The target is the small ribosomal subunit protein uS15, a largely helical protein that binds ribosomal RNA. The site considered here spans the faces of several helices and the short loop that ends the chain.

The target's sequence is: MSLDTTEKQQLINANQTHGTDTGSVEVQVAMLSERITKLSSHLQENKHDFSSRQGLLKMIGRRKRLLSYVRGKSEQRYNGLITKLGIRG

The binder is a nanobody, with variable loops CDR1, CDR2 and CDR3, and it starts as: QVQLQESGGGLVQAGGSLRLSCAASRSISDMYAMNWYRQPPGMQRELVATIKVIGIIKYADSVKGRFTISRDRARNTVYLQMNSLKPEDTGVYYCNAIQLSLDGPGRPHYWGQGTQVTVSS

Modelled complex:
Amino acid sequence: MSLDTTEKQQLINANQTHGTDTGSVEVQVAMLSERITKLSSHLQENKHDFSSRQGLLKMIGRRKRLLSYVRGKSEQRYNGLITKLGIRG
Amino acid sequence: QVQLQESGGGLVQAGGSLRLSCAASRSISDMYAMNWYRQPPGMQRELVATIKVIGIIKYADSVKGRFTISRDRARNTVYLQMNSLKPEDTGVYYCNAIQLSLDGPGRPHYWGQGTQVTVSS
Repeated sequence: MSLDTTEKQQLINANQTHGTDTGSVEVQVAMLSERITKLSSHLQENKHDFSSRQGLLKMIGRRKRLLSYVRGKSEQRYNGLITKLGIRG
Repeated sequence: QVQLQESGGGLVQAGGSLRLSCAASRSISDMYAMNWYRQPPGMQRELVATIKVIGIIKYADSVKGRFTISRDRARNTVYLQMNSLKPEDTGVYYCNAIQLSLDGPGRPHYWGQGTQVTVSS
């Protein structure tokens, strides 16, 4: 599932940080979370779309790896990101 | 699990206003999105408004400029301010929450029981 230009800009604006690769990772996690939500909704209506299901699993995996990277750099940054985005384990 | 309870529905004259509330049993900061849906008589449930935890807000075209979604994190409550109400806004209004998880593809929707809004001409 792609995001429209307005959605992309809103996610970028909400998740940008100053002057480091850290802003890029937070933006990526935010965009992945939106894509995961949209694809999950699609799959509830299209239960046999196995190609899209594989895409969903790949995006979840990528988000997990990005979050692990952030946590390795700073527990505080990780906790702030998952709280900001409403991601709970 | 999350329990949602709507309130504020009722009978109102066309042109009038109502404010709906949706109280959540858990912090709304734990939710990816909070939504308002409505089901007009004899019709399918339709999305009215969305507020995402990161502050992004979207409205159905039929309510833009008339309805405002907002939240109070301290009270774990989401509101729908409905102005300039029309008879076609009549229906059962449902609160809905989406919760993301770290590990799974799960996208549980949590639904309230709904509150009736009736707009008379």

Residues are numbered sequentially along each chain, not by an antibody scheme. None of these binders has been made or tested, so every structure and binding effect is a prediction. Each trial makes one swap in the baseline, the best design so far.

What does P105->W, which puts a large aromatic ring into the binder's CDR3, do for the starting design? It makes no real difference by the score. Neither version can be placed on the target with confidence, so there are no contacts to compare. The starting design remains the baseline.

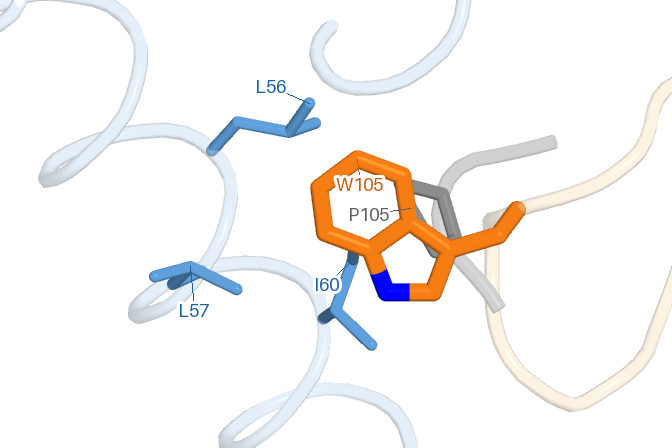
The binder's P105->W is shown with the old side chain in gray, the new one in orange, and target residues L56, L57 and I60 in blue. In every panel, a dashed line is a polar contact in that particular model; the text goes by what most predictions agree on, which may be fewer bonds.

How does G106->E, which gives the next CDR3 position an acidic side chain, fare? This design is more likely to bind, by the model, and becomes the baseline. The binder now takes a definite position on the target, although E106 only grazes the target's S40. So light a contact hardly explains the gain. Replacing a flexible glycine may instead narrow the range of shapes the loop can adopt.

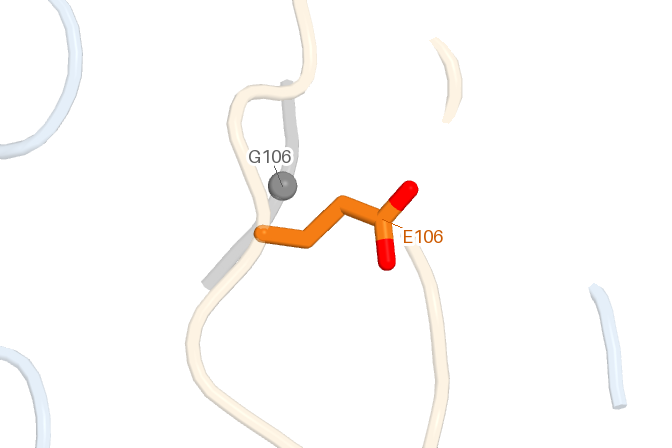
The binder's G106->E appears with no target residue near enough to draw.

What happens when I54->S trades a hydrophobic CDR2 side chain for a small polar one? The swap is expected to hurt and is dropped. In the baseline, I54 rests against the target's K84, whose long hydrocarbon stem can suit a nonpolar partner. Serine probably offers too little surface to take over, and the variant has no reliable placement.

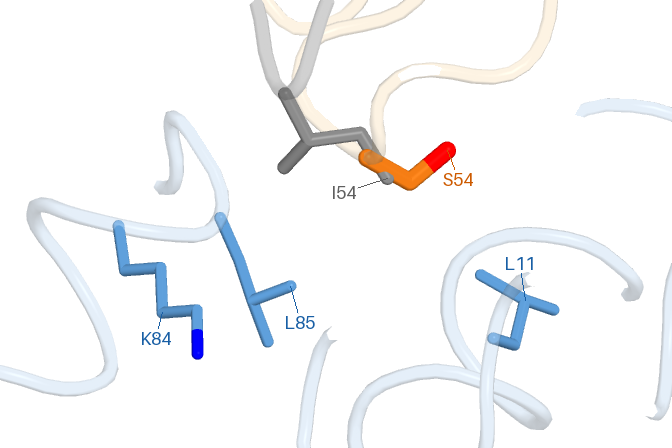
The binder's I54->S is drawn beside target residues L11, K84 and L85.

Does a positive charge suit CDR3, as in L102->K? Here it is inferior by the score. The binder's L102 lies against I87 and G89 in the target's terminal loop, and its backbone hydrogen-bonds to that of the target's R88. With lysine the binding arrangement becomes uncertain, perhaps because a charge is costly to settle in a largely nonpolar spot.

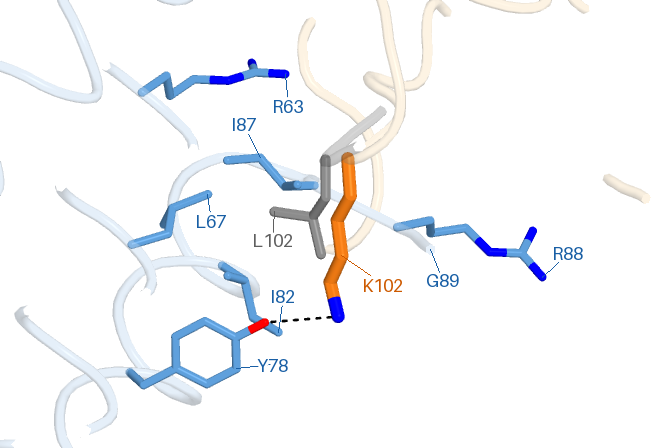
Target residues around the binder's L102->K include L67, Y78, I82, I87, R88 and G89.

What comes of enlarging an aromatic ring in CDR1 with Y32->W? The design is about as likely to bind, by the model, so tyrosine stays. Y32 packs against the target's S33 and T37 and hydrogen-bonds to its E34. Tryptophan keeps the S33 contact and the hydrogen bond, but leans on the target's E34 and L85 in place of T37. The binder's P108 also loses touch with the target's S40. Gains and losses appear to cancel.

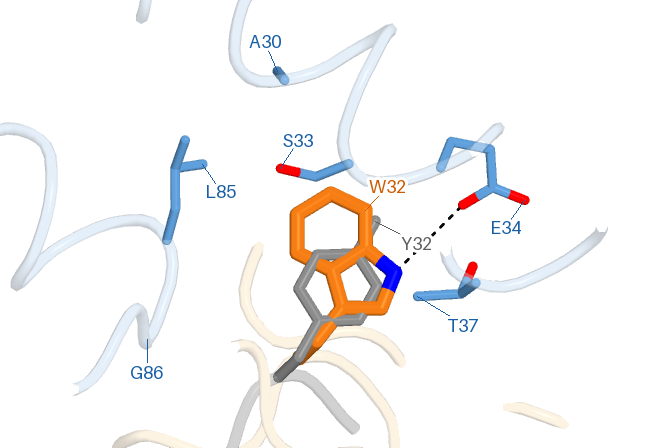
The binder's Y32->W is shown among target residues including S33, E34, T37 and L85.

How about G104->R, which replaces a CDR3 glycine with a long, positively charged residue? By the model, the result is less likely to bind. G104 only brushes the target's I60, and the arginine variant finds no dependable position. That faint contact says little about the cause, though the loop may need glycine's small size or backbone freedom here.

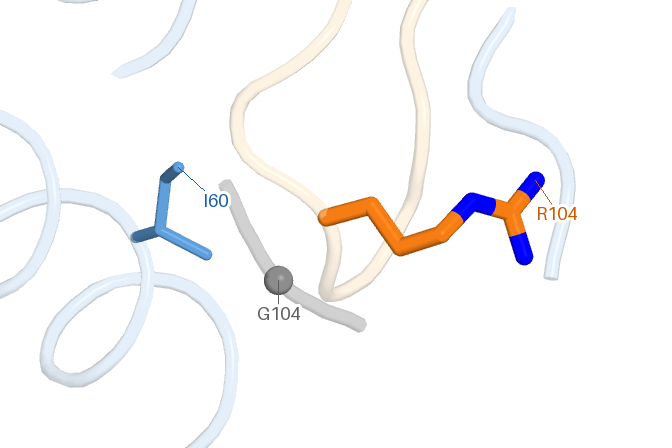
The binder's G104->R is drawn with the target's I60.

What if Y32->K exchanges the CDR1 ring for a flexible, positive side chain? The swap is expected to hurt badly. Lysine could in principle pair with the target's E34, to which tyrosine hydrogen-bonds, but no convincing complex emerges. Since tryptophan is tolerated, the likely requirement is a broad ring that lies against the target's helix near S33 while offering a hydrogen bond.

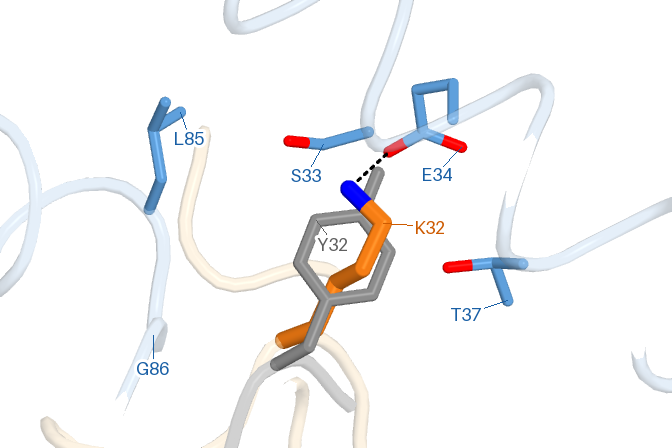
The binder's Y32->K appears with target residues S33, E34, T37, L85 and G86.

Where does L100->F, from a branched to an aromatic hydrophobic residue in CDR3, leave the design? It is far inferior by the score. L100 nestles against the target's S33 and I87, with a backbone hydrogen bond to the target's R88. With phenylalanine the binder can no longer be placed reliably. The larger, rigid and wholly nonpolar ring may fit poorly into this partly polar space.

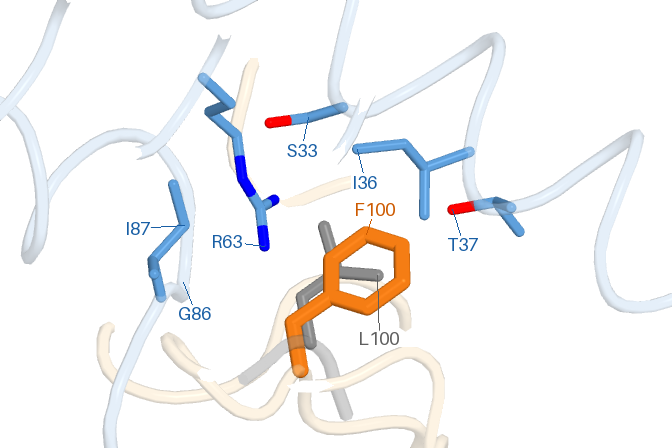
The binder's L100->F is shown with target residues S33, I36, T37, R63, G86 and I87.

What does P105->V, which gives up a CDR3 proline for a small branched residue, bring? The variant is less likely to bind, by the model. P105 has no consistent partner on the target in this baseline, and the valine version has no trustworthy placement, so contacts cannot explain the drop. Proline may help shape the loop. The earlier tryptophan trial says little either way, since it began from a design with no settled position to lose.

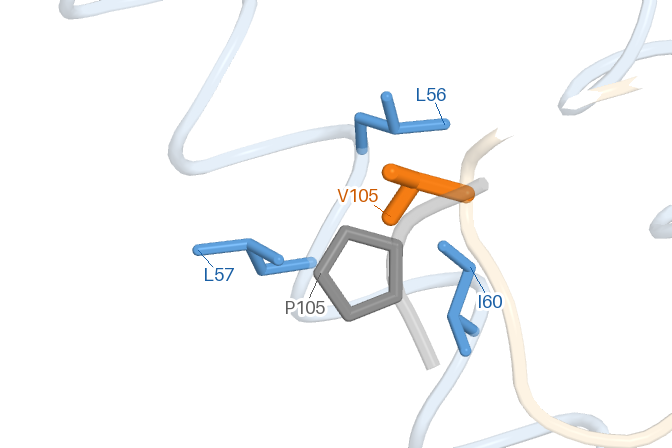
The binder's P105->V is drawn near target residues L56, L57 and I60.

And what of L100->H, which puts a nitrogen-bearing ring into CDR3? It is superior by the score and joins G106->E in the baseline. Histidine preserves leucine's packing against the target's S33 and I87 and the backbone bond to R88. It also reaches the target's I36 and hydrogen-bonds to its T37 and R63. The contrast with phenylalanine suggests that this spot rewards a compact side chain able to satisfy polar neighbors as it packs.

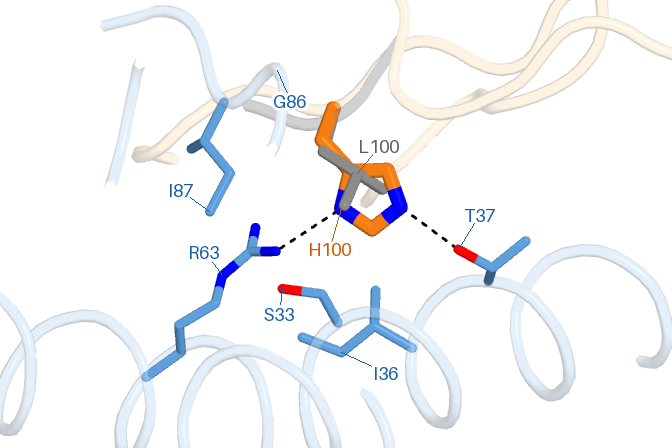
The binder's L100->H appears among target residues S33, I36, T37, R63, G86 and I87.

How does CDR2 take a proline, as in V53->P? The swap is expected to hurt, and valine stays. V53 sits against the target's L85, a natural pairing of two hydrophobic side chains. Proline gives that up and only skims the target's K84. Its ring restricts the backbone and may hold this part of the loop away from the leucine.

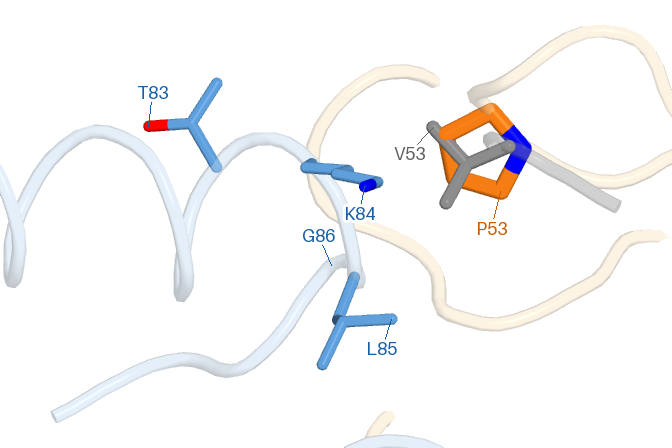
The binder's V53->P is shown beside target residues T83, K84, L85 and G86.

What follows when P108->I replaces a CDR3 proline with a larger hydrophobic residue? By the model, the design is far less likely to bind. P108 rests on the target's S40, whereas isoleucine meets the target's R88, in another part of the site. The binder's Y32 loses its packing on the target's S33 and its hydrogen bond to the backbone of E34, touching the target's G86 instead. In CDR2, V53 picks up the target's K84, while I54 leaves that lysine for the target's L11. Such widespread changes suggest that the whole binder shifts, and that proline helps hold the preferred arrangement.

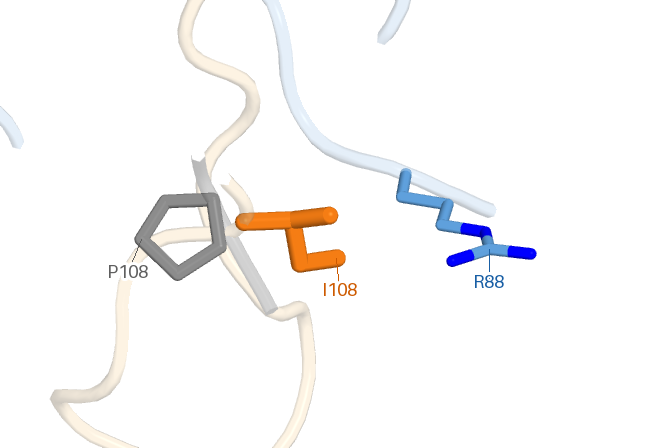
The binder's P108->I is drawn with the target's R88, with the old binder laid onto the new pose.

What is the effect of K52->S, which makes a charged CDR2 side chain short and neutral? It is expected to hurt a great deal. K52 forms a salt bridge, an attraction between opposite charges, with the target's E34. Serine has neither the charge nor the reach to replace it, and the variant's position becomes uncertain. The bridge is probably one of the anchors of the interface.

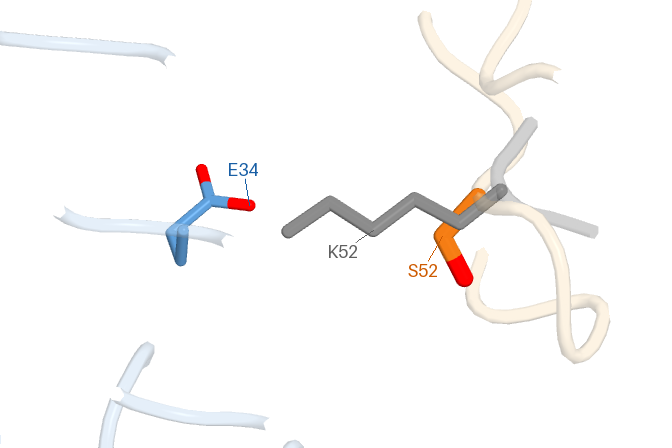
The binder's K52->S appears with the target's E34, with the variant laid onto the earlier design's pose.

How does I54->Y, which brings an aromatic ring and a hydroxyl to CDR2, compare? It comes out about level by the score, so isoleucine stays. In this baseline I54 lies against the target's K84 and L85. Tyrosine keeps both, spreads onto the target's L11, A14 and N15, and hydrogen-bonds to N15. Elsewhere, the binder's Y32 reaches the target's L85, and the binder's K52 and E106 gain salt bridges to the target's E7 and R53 respectively. The binder's H109 loses a hydrogen bond to the target's S41. These contacts do not explain the tie, and they show that a more extensive interface need not be a better one.

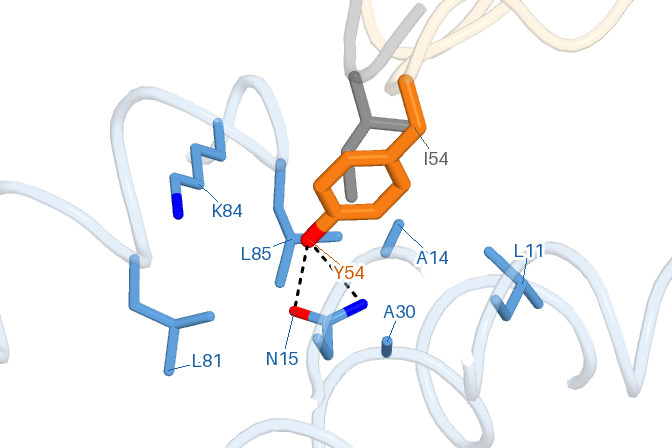
Target residues around the binder's I54->Y include L11, A14, N15, K84 and L85.

What about I54->V, which shortens the same side chain by one carbon? The design is inferior by the score. Valine still meets the target's K84 and adds its A14, but no longer reaches its L85. With serine also unfavorable and tyrosine tolerated, the position seems to need at least isoleucine's bulk to cover this patch.

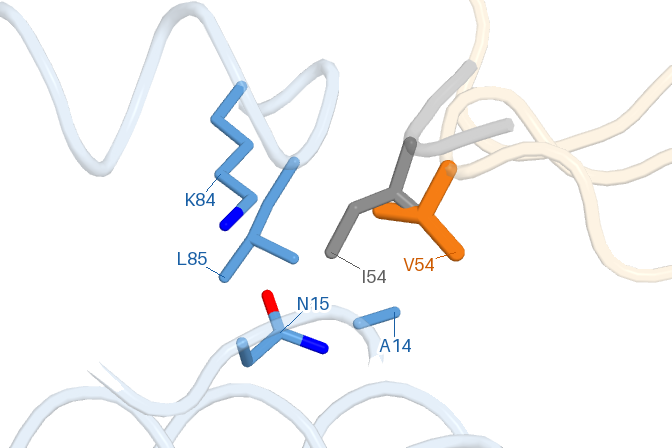
The binder's I54->V is shown with target residues A14, N15, K84 and L85.

Where does D103->P, which exchanges an acidic CDR3 residue for proline, lead? The swap is expected to hurt severely. D103 makes a salt bridge with the target's K64, and the proline variant cannot be positioned with any assurance. Proline both removes the charge and constrains the backbone, so either change could be responsible, and this trial cannot separate them.

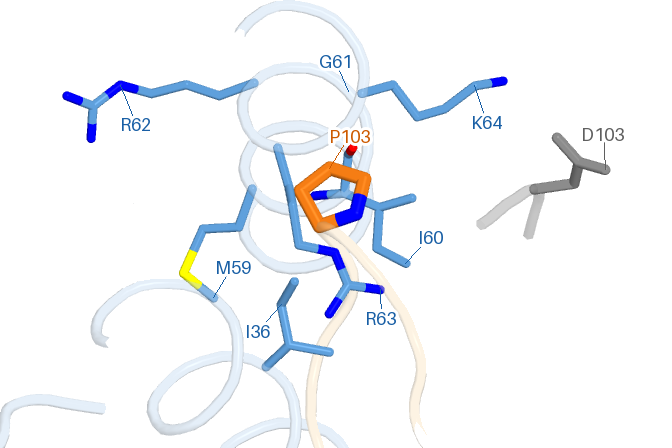
The binder's D103->P is drawn near target residues including I60, R63 and K64, with the variant laid onto the earlier design's pose.

What happens when S101->G removes a small CDR3 side chain altogether? The swap is expected neither to help nor to hurt, and serine is retained. S101 takes part in a backbone hydrogen bond with the target's R63, and glycine does the same, which suggests that the side chain matters little. Nearby, the binder's E106 comes to rest on the target's L56. The binder's H109 moves its hydrogen bond from the target's S41 to S40 and packs against S41 instead.

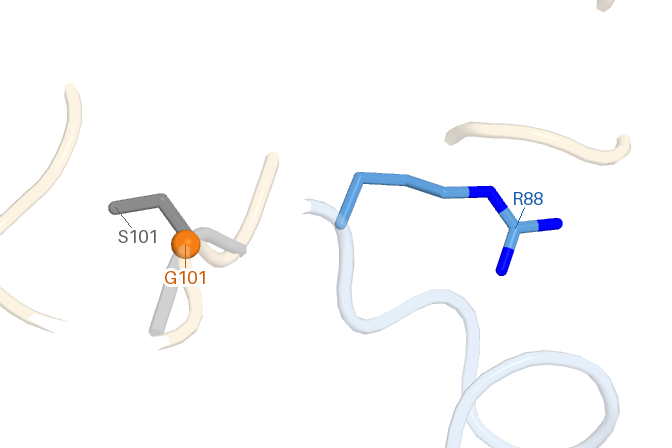
The binder's S101->G appears beside the target's R88.

How does L102->R, which offers a long side chain with several hydrogen-bond donors, turn out? It is far inferior by the score. Arginine keeps leucine's backbone bond to the target's R88 and its contact with G89, and adds a hydrogen bond to the target's Y78. However, it loses the packing against the target's I87 and brings its positive charge close to the target's R71. Repulsion and lost hydrophobic contact probably outweigh the new bond, a reading that also fits the lysine result.

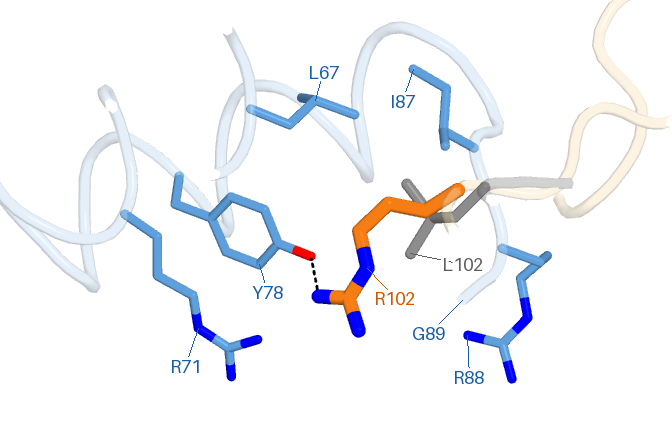
The binder's L102->R is shown among target residues L67, R71, Y78, I87, R88 and G89.

What comes of R107->V, which trades a long, positive CDR3 side chain for a short, branched one? The design is more likely to bind, by the model, and the swap is kept. R107 makes only glancing contact with the target's Q44, whereas valine settles against the target's S40 and forms a backbone hydrogen bond with it. The binder's Q99 now touches the target's G89, and the binder's K58 gains a salt bridge to the target's D4, though it also nears the like charge of the target's K38. Meanwhile, the binder's H100 and L102 lose their backbone bonds to the target's R88, as does S101 to the target's R63. Valine may let the loop sit closer to the helix, but with so much rearranged, no single contact clearly accounts for the gain.

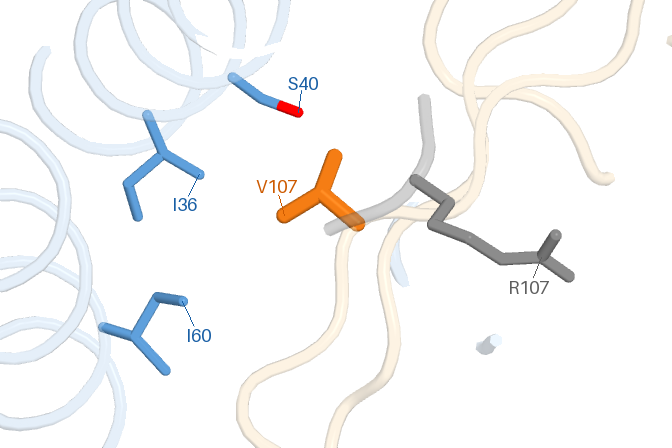
The binder's R107->V is drawn with target residues I36, S40 and I60.

The best design overall carries G106->E, L100->H and R107->V, and its sequence is: QVQLQESGGGLVQAGGSLRLSCAASRSISDMYAMNWYRQPPGMQRELVATIKVIGIIKYADSVKGRFTISRDRARNTVYLQMNSLKPEDTGVYYCNAIQHSLDGPEVPHYWGQGTQVTVSS

By the model, it is far more likely to bind than the starting design, although confidence in its predicted interface is only moderate.

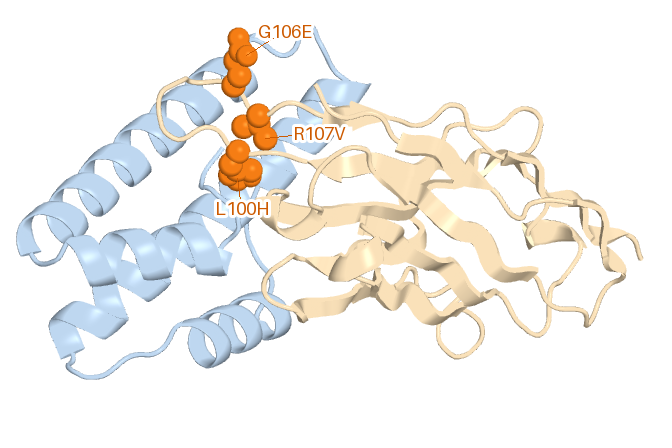
The whole final complex is shown with the target in pale blue, the binder in pale orange, and the changed side chains H100, E106 and V107 as orange spheres.

The predictions favor a binder whose CDR3 engages both the target's helices and its terminal loop. At binder position 100 they prefer histidine, a compact polar ring that packs against the target's I36 and I87 while hydrogen-bonding to its T37 and R63. Position 102 suits an uncharged hydrophobic residue such as leucine, beside the target's I82 and I87, and position 107 suits a small branched one against the target's S40. Glutamate is preferred to glycine at 106. The binder's D103, G104, P105 and P108 are best kept, perhaps partly for the shape they give the loop, while position 101 tolerates losing its side chain.

In the binder's other loops, the predictions favor an aromatic hydrogen-bond donor at 32 and a lysine at 52, both directed at the target's E34. They also favor valine at 53, against the target's L85, and a side chain at least as bulky as isoleucine at 54, against its K84. The changes to avoid are positive charges at binder positions 32, 102 and 104, phenylalanine at 100, small residues at 52 and 54, new prolines at 53 and 103, and replacing the prolines at 105 and 108 with branched residues.